Minibinder design against a Chitinophagaceae SDR family oxidoreductase

The target is an SDR family oxidoreductase from Chitinophagaceae, possibly a single domain of it.

Target sequence: MILAPDILPNMLEQKSGVIIHISTTSSQFPIWESTMAYSTAKSALNTYSKALATEVASKGIRVVTVSPGLTKTEAMVAFLGGYAKQANITVEEMTQKLFERVGSVPLGRMANPEETAELVYFLVSPAASYITGANLVIDGGNFPVVN

Starting binder sequence: MPPFLIEVEDPEIRDVIKATLVSKAMAVAEEAIVELDENGDITKLSVRDEKGNRVILEFGPDSIVIRRYPAQ

Structure prediction before any mutation:
């Protein structure tokens, strides 16, 4: 992953800053063969983000990863719509098949993209000042790992 | 004040984060200065609140930079 070239040097000079990386839960639990390259790249991002967080913490810089799960983007709706048409079922029926394929989504729905944006907004606030080196999963309970 | 860097490759997620940050900045704005690209999309937003604090948002194709400047 590539940081904007002038931002990290600026943070190091000021001895302060926050970097947020948007990743995905599929990097930790890859279940989509057609997204293998995407999931591999995001797993590398998660590893890089953690390593960076450790390296720069003494410089007053926080680095946090946000990993969204199934998110109701226009691209996702179009993707499901295409598969639903091919299978001659409704988009709602295809969505339930998707939930079964990923195991389950305990909250019973895909996230709205705005829910990810609100988490990012919190993370850039002073309220999040002790959060660094974390991968914050926002997936409606889908990810099957317990910390 | 420390800059905030958000790296996001998904353009749809990026655009929703951008919209959310713009909305929250404008909600507290006493003064706002907007820079637009040739298509009319916001590339930079500078907002000053009632206390004189300033927030500058810069929007790239795969990144968002936030800078905060407290009142003097």

All structures and binding effects described here are computed, and none is measured.

Trial 1. The starting design is the first reference, meaning the best design so far, against which a trial is compared. I13T changes a residue in the binder's first helix that only grazes target Ile22, Thr71, Thr73, Pro113 and Thr116. The variant ranks worse and has no reliably predicted position on the target. Such light contacts do not explain the loss, though the smaller, polar threonine may fill the space less well or weaken the helix.

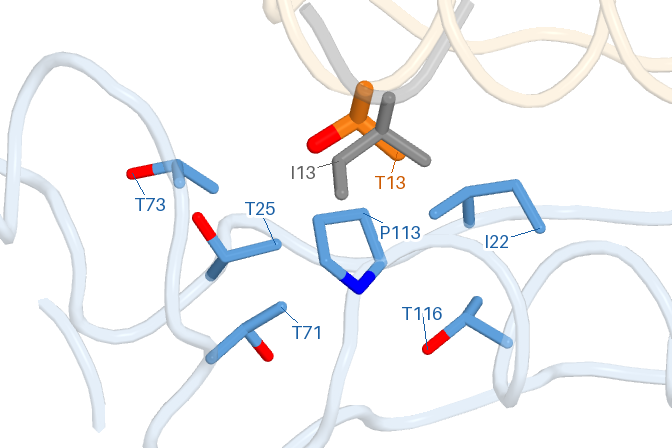
I13T near target Ile22, Thr71, Thr73, Pro113 and Thr116, with the old side chain in gray, the new one in orange and target residues in blue. Each close-up shows one of several predicted models, with close polar atoms joined by dashes; the text goes by what most predictions agree on, which may be fewer bonds.

Trial 2. E12Y/I17F puts two aromatic rings on the same helix. Binder Glu12 rests against target Thr73 and Glu74, close to the latter's like charge, and hydrogen bonds to the backbone of Glu74 and Ala75. Binder Ile17 sits against target Ile22, Ala117 and Val120. The pair ranks worse, and its binding mode is uncertain. Either ring could be too bulky for its site, but the two effects cannot be separated.

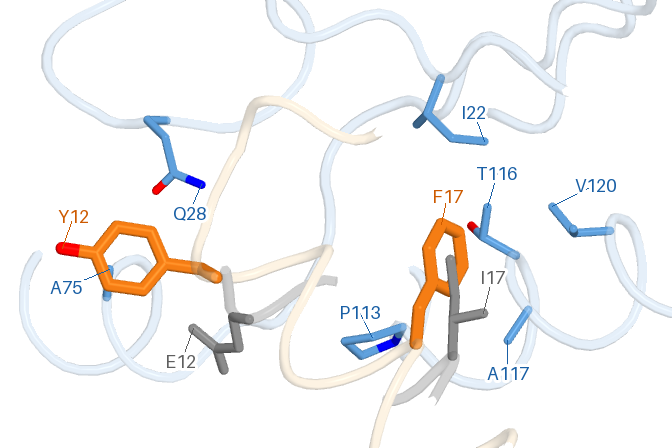
E12Y/I17F with target Ile22, Ala75, Pro113, Thr116, Ala117 and Val120.

Trial 3. I13A cuts binder Ile13, with its glancing contacts around target Ile22 and Pro113, back to a methyl group. The result ranks worse, again without a dependable placement. Alanine is nonpolar and favors helices, so lost side-chain volume is a likelier common cause for the two Ile13 variants than polarity or helix weakening.

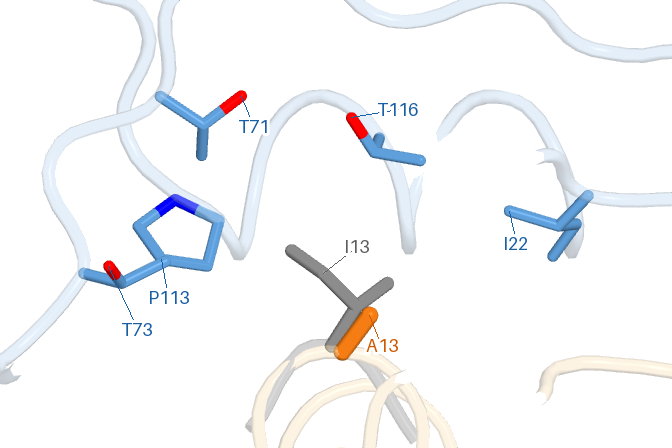
I13A among target Ile22, Thr71, Thr73, Pro113 and Thr116.

Trial 4. E12S shortens and neutralizes the binder glutamate that lies along the target's Thr73 to Ala75 stretch. It ranks about the same as the reference and is not kept. Ser12 touches only target Thr73, while binder Leu21 gains contact with target Tyr121. Relief from the charge of target Glu74 may offset the loss of the hydrogen bonds.

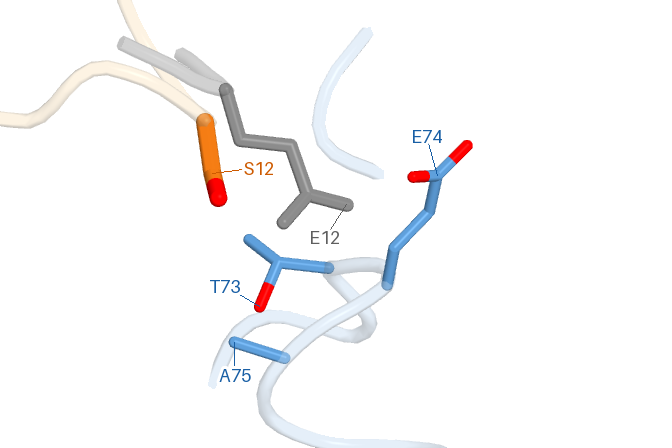
E12S beside target Thr73, Glu74 and Ala75.

Trial 5. P3M lies in the binder's first strand, where Pro3 touches target Met11 and forms a backbone hydrogen bond with target Val18. This substitution ranks far better and becomes the reference. Met3 retains both interactions and also reaches Ile7 and Asn10 on a target helix, although binder Pro2 loses contact with target Ser16. The long, flexible side chain probably covers helix surface that proline cannot reach, and methionine is also better suited to a strand.

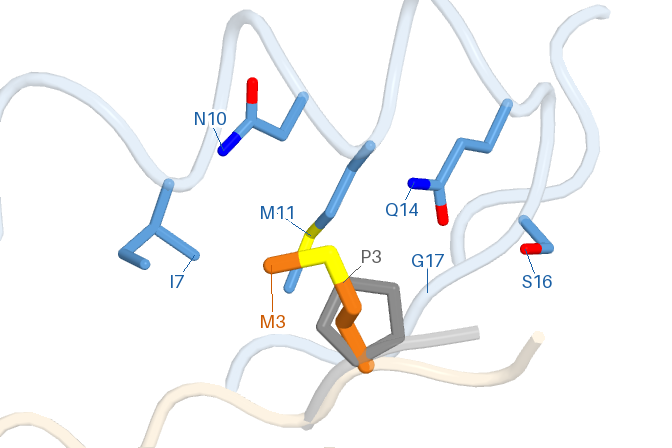
P3M with target Ile7, Asn10, Met11, Gln14, Ser16 and Gly17.

Trial 6. D10E lengthens an acidic residue in the loop after the binder's first strand, where Asp10 has no consistent contact with the target. The design ranks better, so Glu10 joins Met3 in the reference. It lies against target Tyr38, hydrogen bonds to it and forms a salt bridge with target Lys42. The extra methylene appears to bring the same negative charge within reach of these partners.

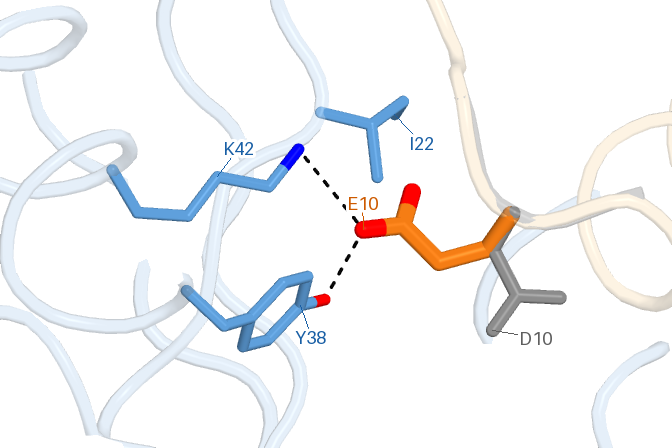
D10E near target Ile22, Tyr38 and Lys42.

Trial 7. E12F/T20N alters two positions in the binder's first helix: Glu12, hydrogen bonded to the target backbone at Glu74 and Ala75, and Thr20, which touches target Ala117. Together they rank worse. Phe12 contacts target Thr73 and Pro113 but gives up those hydrogen bonds, while Asn20 stays against Ala117 and adds a hydrogen bond to target Glu118. The ring may suit this polar site poorly, or asparagine may destabilize the helix; the trial does not distinguish the two.

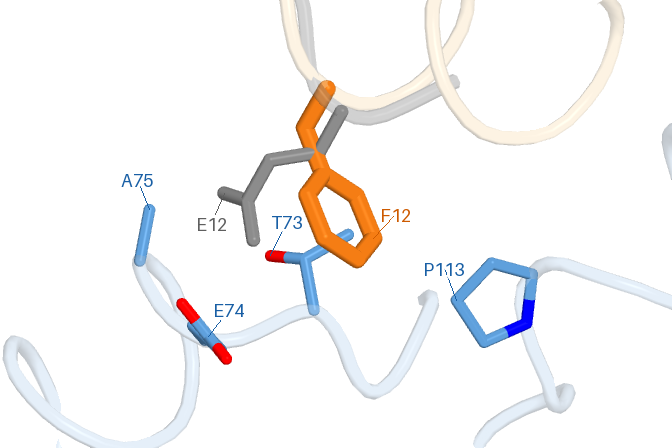
E12F beside target Thr73, Glu74, Ala75 and Pro113.

Trial 8. L5E places a charge in the binder's first strand. Leu5 nestles among target Leu3, Ile7 and Ile19, and its backbone pairs with target Val18 and Ile20. The variant ranks worse. Glu5 preserves the strand pairing, but its side chain touches only Ile7, and a salt bridge from binder Glu9 to target Lys42 disappears. A carboxylate is probably a poor replacement for leucine among these nonpolar side chains, even with the backbone bonds intact.

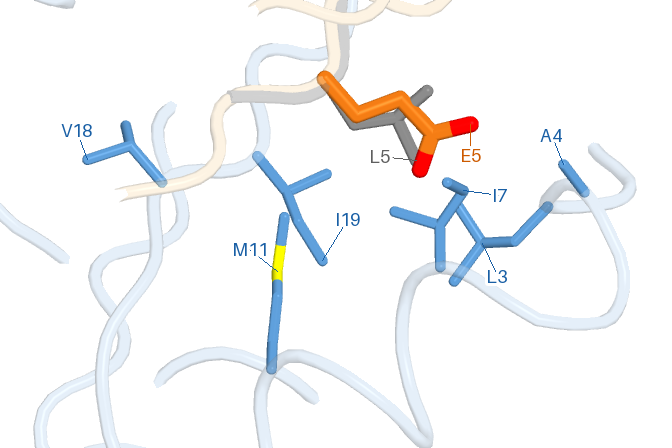
L5E among target Leu3, Ile7, Met11, Val18 and Ile19.

Trial 9. E9D shortens the binder loop residue that forms a salt bridge with target Lys42. The ranking is essentially unchanged, and the reference stays. Asp9 makes the same bridge, which suggests that either acid can serve here. Elsewhere, binder Glu10 loses its own bridge to Lys42, binder Glu7 leaves target Leu3, and binder Glu12 loses its hydrogen bond to target Ala75, all at little apparent cost.

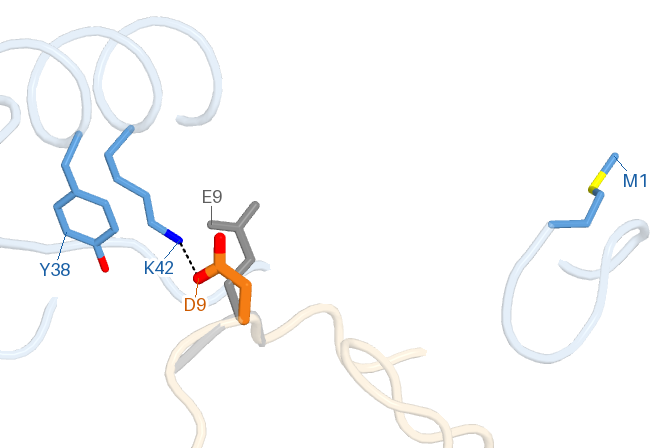
E9D with target Met1, Tyr38 and Lys42.

Trial 10. E12Q swaps acid for amide at binder Glu12, which hydrogen bonds to the target backbone while sitting close to the negative charge of target Glu74. The design ranks level with the reference and is set aside. Gln12 keeps the bonds to the backbone of Glu74 and Ala75, adds one to target Thr73 and lies against all three residues. Since removing the charge brings no clear gain, the repulsion is probably minor.

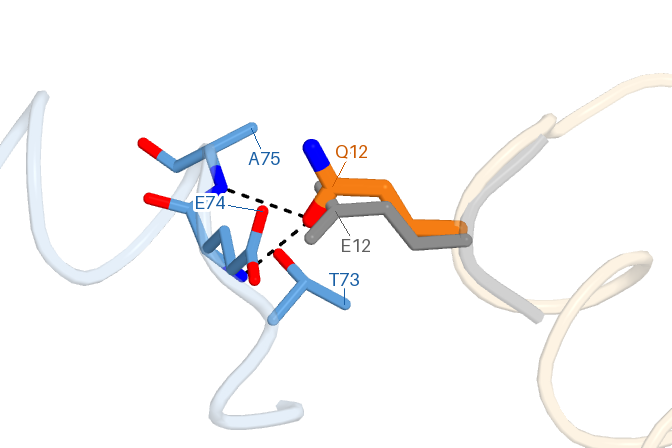
E12Q beside target Thr73, Glu74 and Ala75.

Trial 11. I17Y enlarges the binder helix residue that sits on the nonpolar patch of target Ile22, Ala117 and Val120. It ranks far worse. Tyr17 still touches that patch and adds a contact and a hydrogen bond with target Thr116, while binder Glu9 loses its salt bridge to target Lys42. The new interactions evidently do not compensate for what may be a ring too large for the space between helix and target.

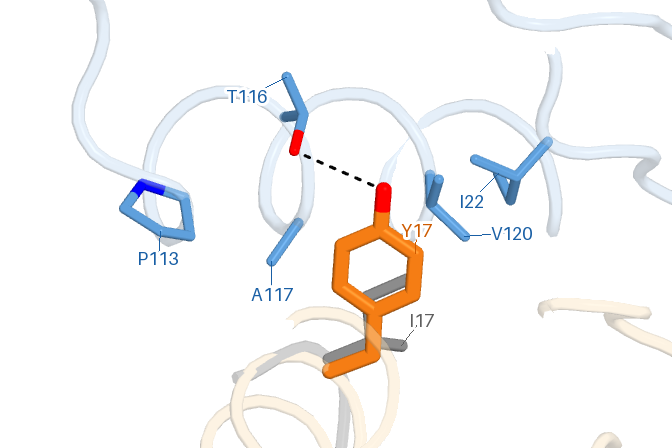
I17Y against target Ile22, Pro113, Thr116, Ala117 and Val120.

Trial 12. E7V/V16A changes the binder's first strand and first helix together. Glu7 pairs through its backbone with target Ile20 and Ile22, and touches and hydrogen bonds to both target His21 and the backbone-exposed Leu3; binder Val16 rests on target Pro113 and Glu114. The combination ranks better, and both substitutions enter the reference. Val7 keeps the strand pairing and the His21 contact but drops the other hydrogen bonds and the Leu3 contact, and Ala16 touches only Pro113. Binder Thr20 also leaves target Ala117, and binder Glu12 loses its bond to target Ala75. These losses do not explain the gain. Valine's preference for strands and alanine's for helices may help, but neither substitution can be credited alone.

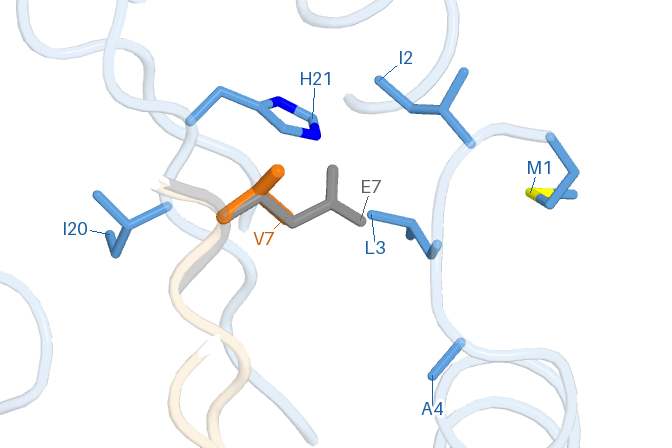
E7V with target Leu3, Ala4, Ile20 and His21.

Trial 13. F4Q/E12D replaces binder Phe4, which lies on target Val18 and Val124, and shortens binder Glu12, which touches target Thr73 and Glu74 and bonds to the latter's backbone. This design ranks worse, and the binder shifts on the target. Gln4 now hydrogen bonds to the backbone of target Glu33 and Ser34 and, through its own backbone, to target Tyr83, while Asp12 touches only Thr73. Binder Met3 abandons target Asn10, Met11 and Val18 for Trp32, Phe79 and Tyr83. Displacement of the strand's first residues is a plausible reason for the drop.

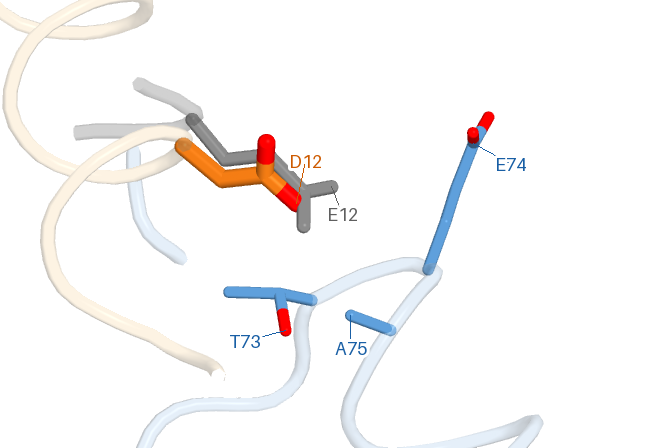
E12D beside target Thr73, Glu74 and Ala75.

Trial 14. F4Q alone removes the binder's aromatic ring from target Val18 and Val124. It ranks no better or worse than the reference, which keeps Phe4. Gln4 stays against both valines, so the ring seems dispensable. The loss in trial 13 therefore probably comes from E12D or from the two substitutions in combination.

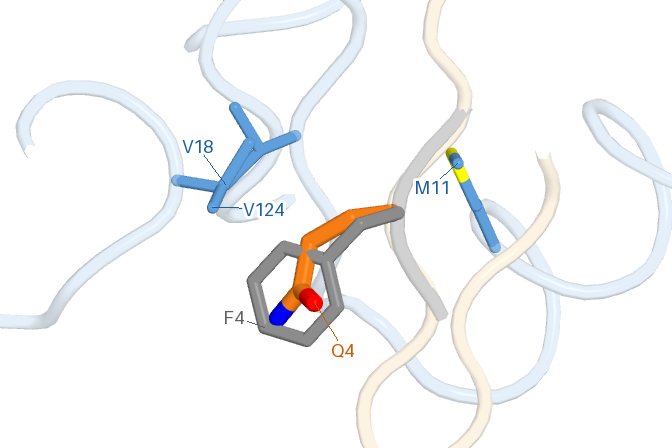
F4Q with target Met11, Val18 and Val124.

Trial 15. I17E puts an acid where binder Ile17 meets target Ile22, Ala117 and Val120. The variant ranks far worse, and no trustworthy bound arrangement emerges. Burying a charge on this nonpolar patch is likely costly. Taken with I17Y, the result suggests that the site needs a side chain that is both nonpolar and moderate in size.

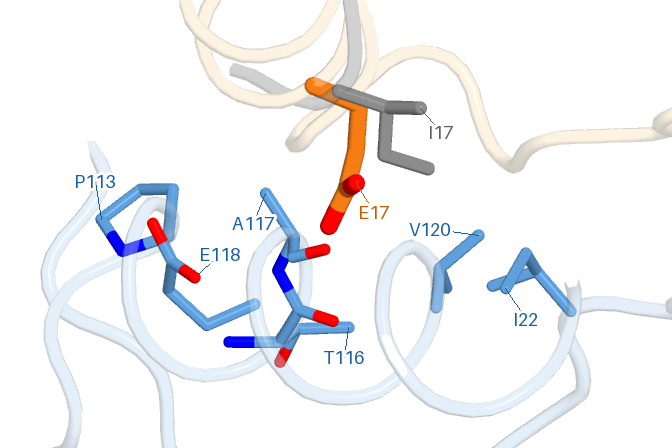
I17E laid onto the reference's pose, with target Ile22, Pro113, Thr116, Ala117, Glu118 and Val120.

Trial 16. E9D is tried on the current reference, which now includes Val7 and Ala16 and in which binder Glu9 still bridges to target Lys42. Once more the ranking hardly moves, and Glu9 stays. Asp9 holds the bridge, but binder Glu10 loses its own, along with its hydrogen bond to target Tyr38. One acid paired with Lys42 may be enough in this setting.

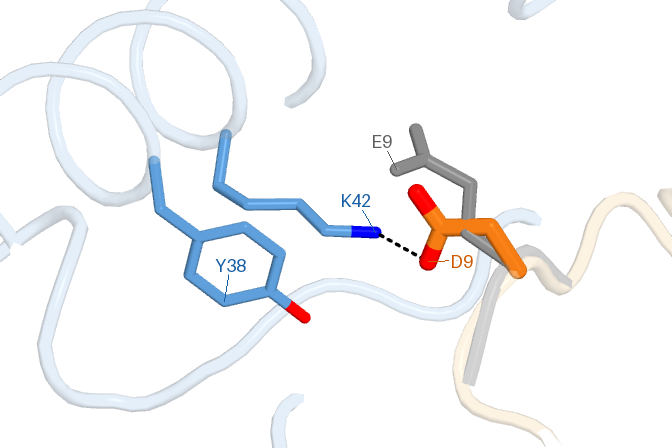
E9D near target Tyr38 and Lys42.

Trial 17. S23R/S63R adds arginines to the binder's first helix and fifth strand, replacing serines that make no lasting contact with the target. The pair ranks about the same and is not carried forward. Arg23 forms a salt bridge with target Glu118, and Arg63 forms one with target Asp6. Such bridges at the rim of an interface probably gain little over leaving the charges in water.

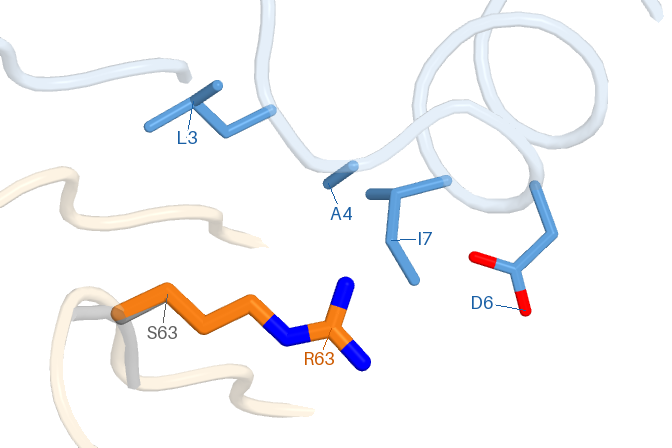
S63R with target Leu3, Ala4, Asp6 and Ile7.

The best design overall is that of trial 12, carrying P3M/E7V/D10E/V16A. It ranks far better than the starting design, and its interface is predicted with confidence.

Final binder sequence: MPMFLIVVEEPEIRDAIKATLVSKAMAVAEEAIVELDENGDITKLSVRDEKGNRVILEFGPDSIVIRRYPAQ

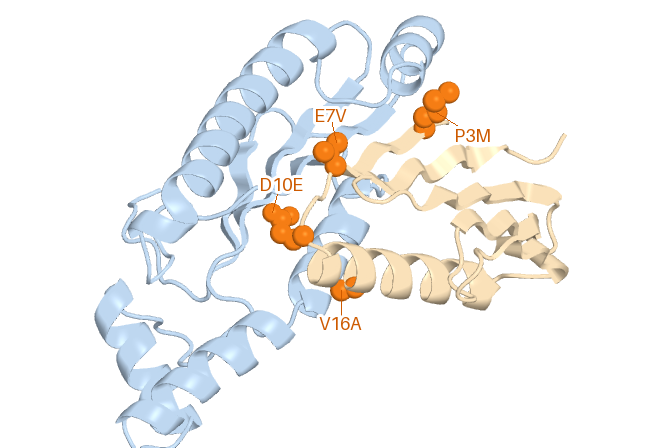
The whole final complex, with the target in pale blue, the binder in pale orange and the side chains that differ from the start as orange spheres.

The predictions favor a binder whose first strand pairs, backbone to backbone, with target Val18, Ile20 and Ile22 through binder positions 3, 5 and 7. Along this strand they favor a long nonpolar side chain such as methionine at position 3, against the target helix at Asn10 and Met11, and leucine at position 5, among target Leu3, Ile7 and Ile19. Position 4 accepts phenylalanine or glutamine. Binder Ile6 and Val8 add nonpolar contacts with target Ile20, Val120 and Ile22, but are untested.

In the following loop, the predictions favor glutamate over aspartate at binder position 10, within reach of target Tyr38 and Lys42, while position 9 takes either acid. In the helix, isoleucine is preferred at position 17, on target Ile22, Ala117 and Val120, and at position 13 despite its light contacts. Position 12 tolerates glutamate, glutamine or serine. Val7 and Ala16 are supported only as a pair.

The changes to avoid, by these predictions, are an acid at binder position 5 or 17, tyrosine at 17 and a smaller residue at 13. Aromatics or aspartate at position 12 are suspect, though tested only alongside other substitutions. Extra salt bridges at the rim bring no clear gain in predicted binding.